The site on this RimI, a ribosomal protein S18 acetylase from Dyadobacter, posed a problem of mixed chemistry. Its helices set proline and leucine among histidines, a glutamate and a glutamine, with a methionine on a nearby strand, so a nanobody had to cover nonpolar surface while accommodating polar neighbours. Every structure and binding outcome here came from a prediction model, and none was measured in an assay.

Target sequence: MNQVLIIRHAVLHDLPSLLHLANQLSDTVQVSEQYLQEHLSALLADDNHCILVATQEGMVVGYISGYFHQAIYASAMVAYIDEVVVDSGSRARSIGSQMMQKFEKLCQEKGCRLISLATFGAKDFYEKLGYRTKASYFKKSLP

Starting nanobody: QVQLQESGGGLVQPGGSLRLSCAASGTISKINILGWYRQAPGKERELVASILRSGLKYYAESVEGRFTISRDNVKNTLYLQMNSLKPEDTAMYYCRDFDSSSWGQGTQVTVSS

A model of the two together, with the target as the first chain:
Amino acid sequence: MNQVLIIRHAVLHDLPSLLHLANQLSDTVQVSEQYLQEHLSALLADDNHCILVATQEGMVVGYISGYFHQAIYASAMVAYIDEVVVDSGSRARSIGSQMMQKFEKLCQEKGCRLISLATFGAKDFYEKLGYRTKASYFKKSLP
Amino acid sequence: QVQLQESGGGLVQPGGSLRLSCAASGTISKINILGWYRQAPGKERELVASILRSGLKYYAESVEGRFTISRDNVKNTLYLQMNSLKPEDTAMYYCRDFDSSSWGQGTQVTVSS
């Protein structure tokens, strides 16, 4: 019953679990296995990128990814969260909030003054964590 | 949902070999990720090998070069060939269908002199 959750930086051996979880991001996301095979090592080595995995009883049950950059508008380093995924077979919302808390702590340690993200259906989750919506998110596909 | 059953475990001397099988009750050719986990007494489960639908294979560092994962989509069976076995490989071995989060019941591997 008391199941310890450990949140750590991802390693290359996590690739199958990351692929499994990333494909749960939305009904329309189909993550390229070849892309991950070719790029995951570089992503893990990039000091400006961060991938954390949540493990429970030796199994990867979630991940959070994001990156850091200096932003003129913020006069500071800022972080952007790309993905937050909790395995669909896991029911505890605490997994997501714990990953968020760990990521936020890392951002504070790096001197980030702002964290931003876009979400399609998890508004209540992020609002309970203190995030506020302010702007529309726009995207355009490029040839 | 695929049902899984492991077999092929047993007692073996260090340096020996075993081949584990994981028989599936249904079609495995469309399963994106299949894997083998192991759990030694008092330890957490660990992923030791996985095979993707594409056929690409990933191994834990502790077993790379000694273990080979494979799948037979006609027989709906996942395999783990274990060579150069060491006492630290002693564990209950489980197969997993990542897509449905289905597990087998496990097969015991014991490596001792």

Numbering runs sequentially along each chain and follows no antibody scheme. A script chose the substitutions, each made on the best design so far.

The first design carried S101→N in CDR3, where the serine only grazed the target's D87. Its rank was essentially unchanged, and the serine stayed. The asparagine found no steady partner, which suggested a position on the fringe of the interface.

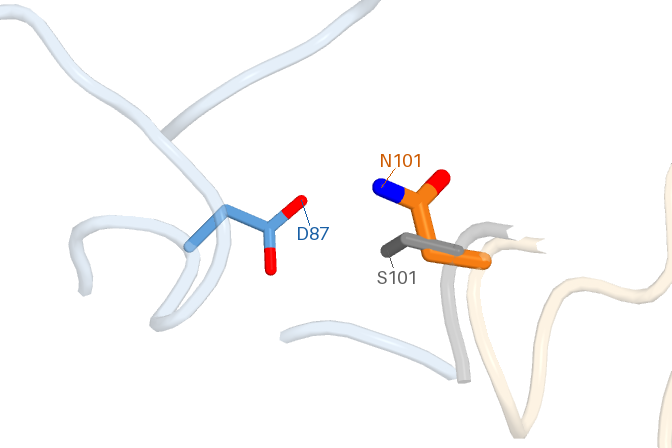
S101→N near the target's D87, with the old side chain in gray, the new one in orange and target residues in blue. In every panel, a dashed line is a polar contact in that particular model; only those that persist from model to model count as bonds in the text.

Also in CDR3, R96→Y replaced an arginine that lightly brushed the target's H20, M59 and D87. This design was predicted to bind better and became the best so far. The tyrosine packed against M59, as the binder's framework Y37 now did too, while binder E44 lost its packing on target G58 and binder L52 its packing on target L19. Aromatic rings suit methionine's flexible, polarizable side chain, and that pairing probably outweighed the losses.

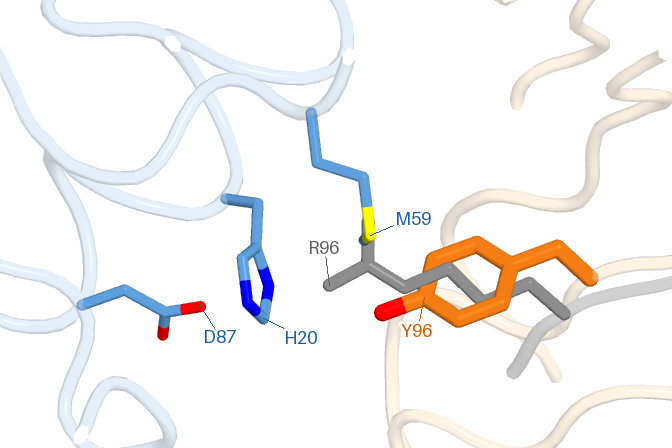
R96→Y with the target's H20, M59 and D87.

In CDR2, L56→I altered a leucine that lay against the target's Q37. The design scored level with the best so far and was not kept. Isoleucine made the same contact, so the position of the branch seemed to matter little here.

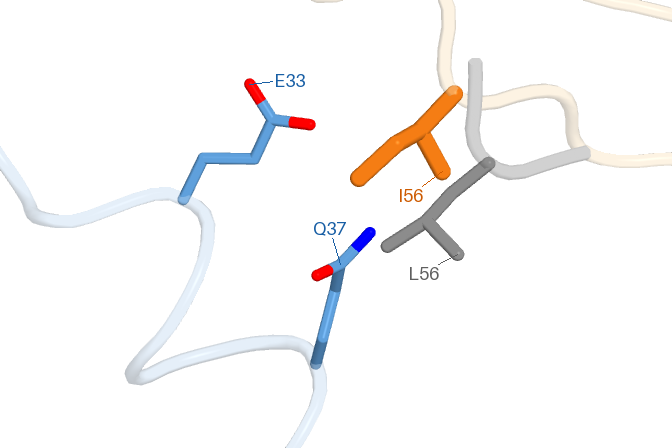
L56→I with the target's E33 and Q37.

L52→V shortened a CDR2 side chain that rested on the target's E33. It ranked lower. The model could not place the variant with confidence, leaving no contacts to interpret, though valine may have lacked the reach to fill leucine's space.

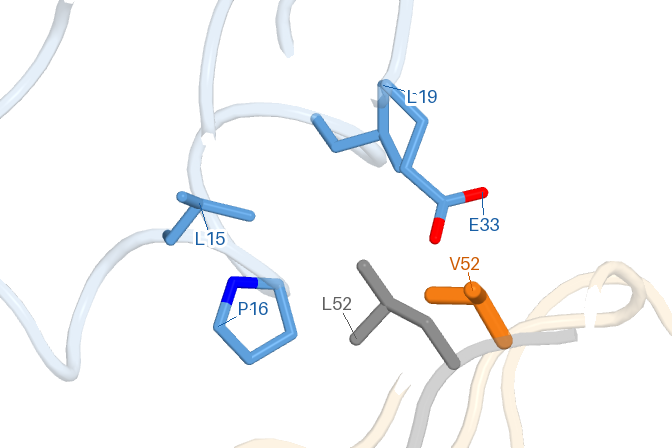
L52→V among the target's L15, P16, L19 and E33.

The CDR1 substitution I33→L involved an isoleucine seated on the target's P16, L19 and H20. It was predicted to be harmful, and no dependable binding arrangement emerged. Since the two residues are isomers of similar hydrophobicity, shape was the likely issue, either against the helix or within the nanobody itself.

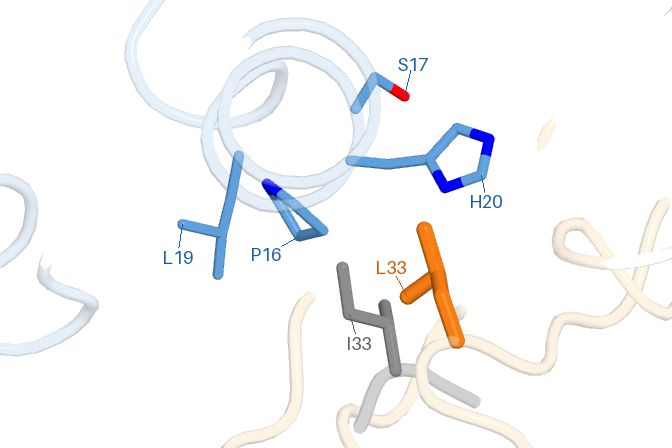
I33→L beside the target's P16, S17, L19 and H20.

Y59→G removed a whole CDR2 side chain, from a residue in only glancing contact with the target's H13. The substitution was predicted to be harmless but brought no gain, so tyrosine remained. Glycine brushed H13 in much the same way, implying that the ring contributed little to the interface.

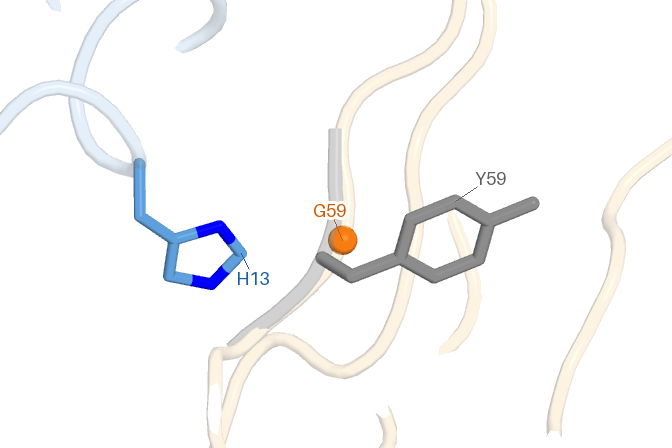
Y59→G near the target's H13.

With L52→K, a positive charge replaced the leucine lying against the target's E33. This design was far inferior by the score and yielded no trustworthy pose. A salt bridge to the glutamate might have seemed plausible, but the position apparently needed leucine's nonpolar shape more than a complementary charge.

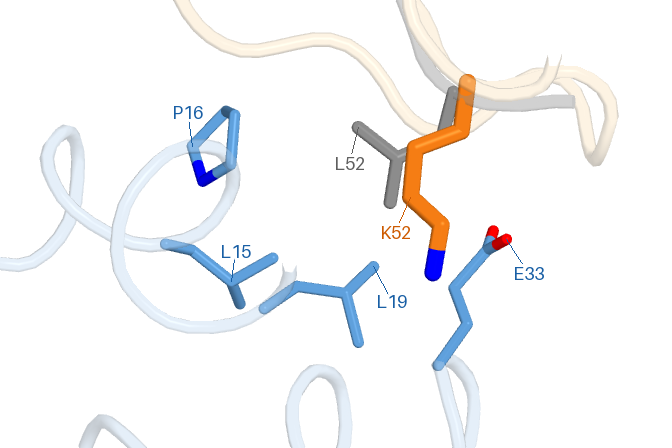
L52→K laid onto the earlier design's pose, with the target's L15, P16, L19 and E33.

L56→D put an acid in place of the leucine touching the target's Q37. The ranking hardly moved, and leucine was retained. The aspartate packed against Q37 and hydrogen-bonded to it, and the binder's Y58 also gained a hydrogen bond to that glutamine. However, the new carboxylate sat close to the target's E33, and repulsion may have cancelled the benefit.

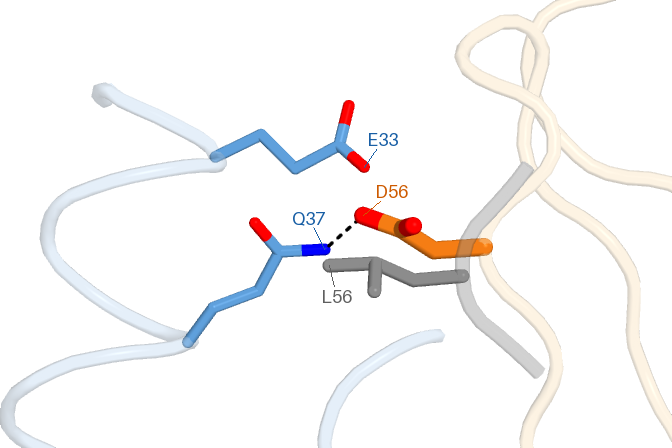
L56→D with the target's E33 and Q37.

S54→H changed the CDR2 serine that hydrogen-bonded to the target's E33. The result scored below the best design so far. Histidine barely reached the glutamate and the bond was gone, probably because the larger ring could not put a donor where the short hydroxyl had been.

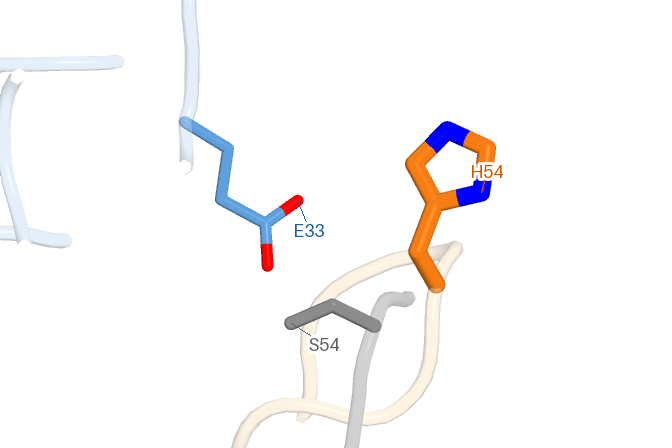
S54→H beside the target's E33.

Next came S50→N, at a CDR2 serine packed against the target's P16. It ranked higher and was carried forward alongside Y96. Asparagine kept the proline contact, and a backbone-to-backbone hydrogen bond appeared between the binder's R45 and the target's G58. The somewhat larger side chain may have fitted the proline more snugly, although the contacts did not establish the cause.

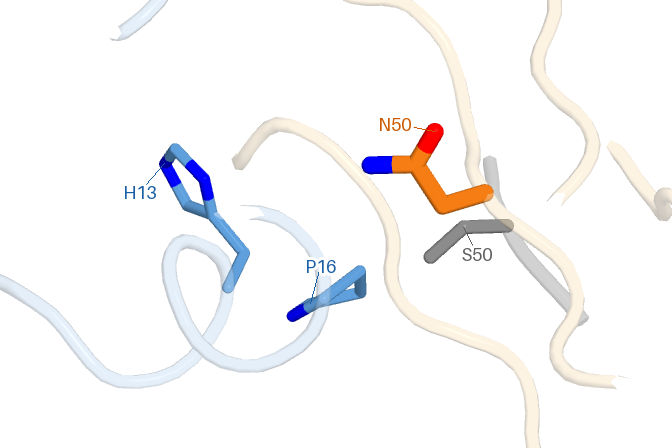
S50→N with the target's H13 and P16.

Y58→V exchanged a large CDR2 ring, spread over the target's H13, L15 and P16, for a small branched group. The design was superior by the score and became the best so far. Valine held on to H13 and P16 but gave up L15, and the backbone bond from binder R45 disappeared. The lost contacts could not explain a gain; perhaps a compact nonpolar group let CDR2 settle more comfortably against the helix.

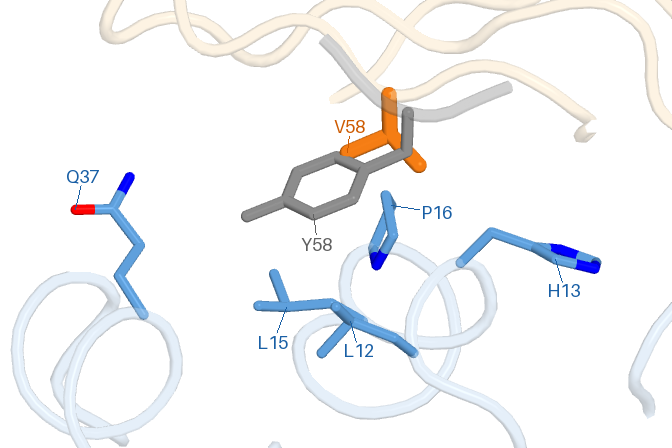
Y58→V among the target's L12, H13, L15, P16 and Q37.

V58→S then made that position smaller and polar, replacing the valine on the target's H13 and P16. Predicted binding was far worse, and valine stayed. Serine only skimmed both residues, suggesting that the position needed enough nonpolar bulk to cover them, which tyrosine and valine had both supplied. The backbone bond between binder R45 and target G58 returned, so it was a poor guide to rank.

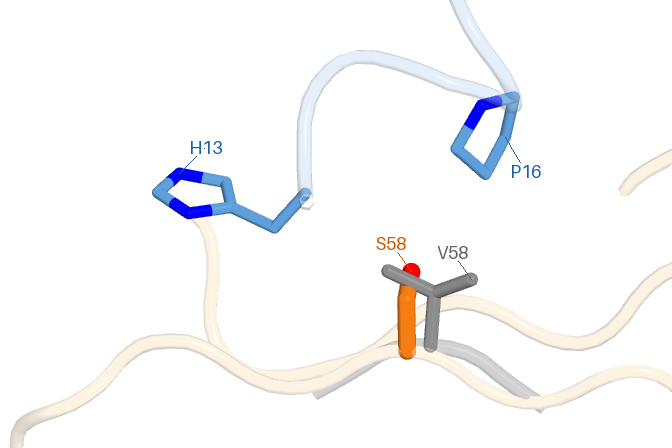
V58→S with the target's H13 and P16.

S54→Y offered a hydroxyl on an aromatic ring in place of the serine bonded to the target's E33. It was predicted to bind worse. Like histidine, tyrosine lost the hydrogen bond and made only marginal contact, so having a donor was apparently not enough without the right reach.

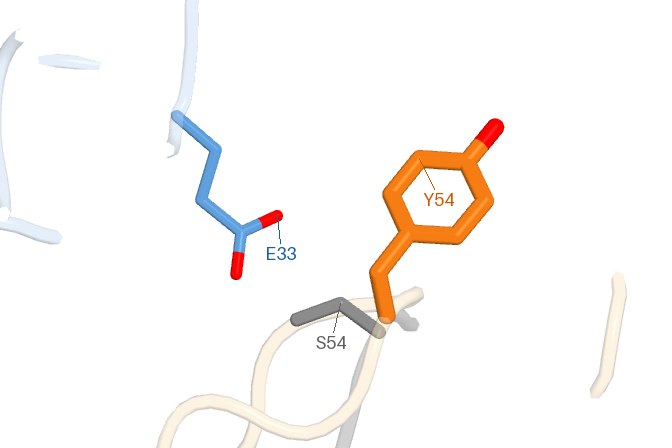
S54→Y beside the target's E33.

L56→I was tried again, now with N50 and V58 in the binder and the leucine touching both E33 and Q37 of the target. It scored about the same and was not adopted. Isoleucine preserved both contacts, and binder L52 regained its packing on target L19 without evident benefit. Position 56 again appeared permissive.

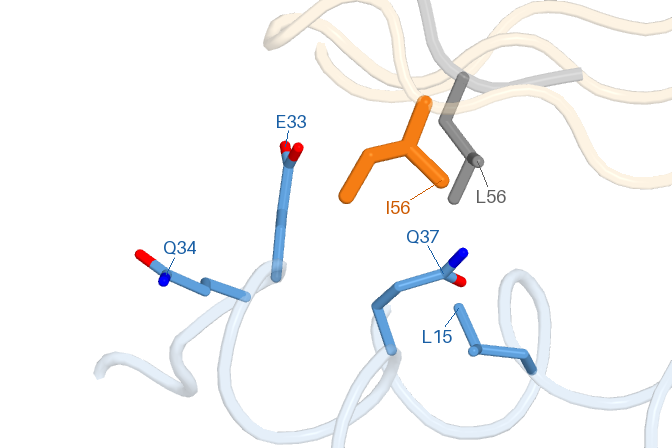
L56→I with the target's L15, E33, Q34 and Q37.

L52→F enlarged the leucine that by now lay against both P16 and E33 of the target. The design ranked far lower, and the model could not settle on a reliable complex. The rigid ring may have been too bulky. With shorter, charged and aromatic replacements all scoring below leucine, a close steric fit was the simplest inference.

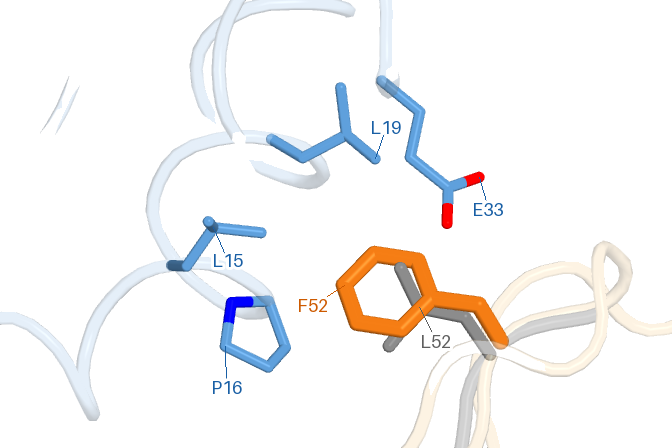
L52→F among the target's L15, P16, L19 and E33.

The best design overall combined R96→Y, S50→N and Y58→V. It ranked far above the starting nanobody, and its predicted interface was of moderate confidence.

Final nanobody: QVQLQESGGGLVQPGGSLRLSCAASGTISKINILGWYRQAPGKERELVANILRSGLKVYAESVEGRFTISRDNVKNTLYLQMNSLKPEDTAMYYCYDFDSSSWGQGTQVTVSS

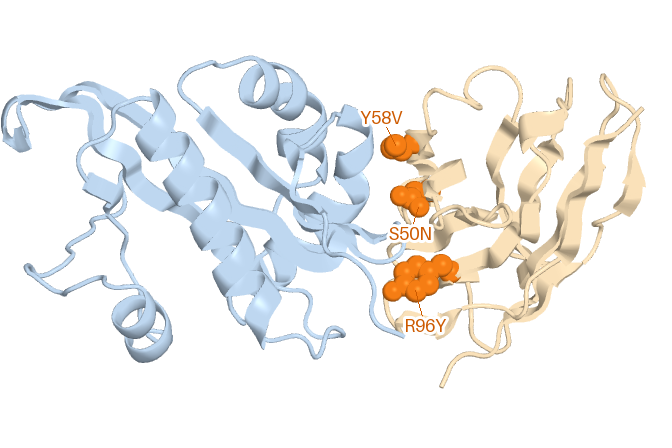
The whole final complex, with the target in pale blue, the binder in pale orange and the side chains that differ from the start as orange spheres.

For this target, the predictions favored close, well-shaped packing around the helical P16, provided by the binder's I33, N50, L52 and V58. They preferred isoleucine at 33, leucine at 52, asparagine over serine at 50 and a compact nonpolar group at 58. The target's M59 was best served by aromatic rings, with binder Y96 joining Y37 and W103. Binder F98 on target H20 and binder L47 on target H13 also belonged to the interface, though neither was varied. The target's E33 appeared to want a short hydrogen-bond donor, supplied by binder S54, whereas binder positions 56, 59 and 101 tolerated the changes tried. The predictions argued against a large ring at 54, serine at 58, leucine at 33, and a shorter, positively charged or aromatic side chain at 52.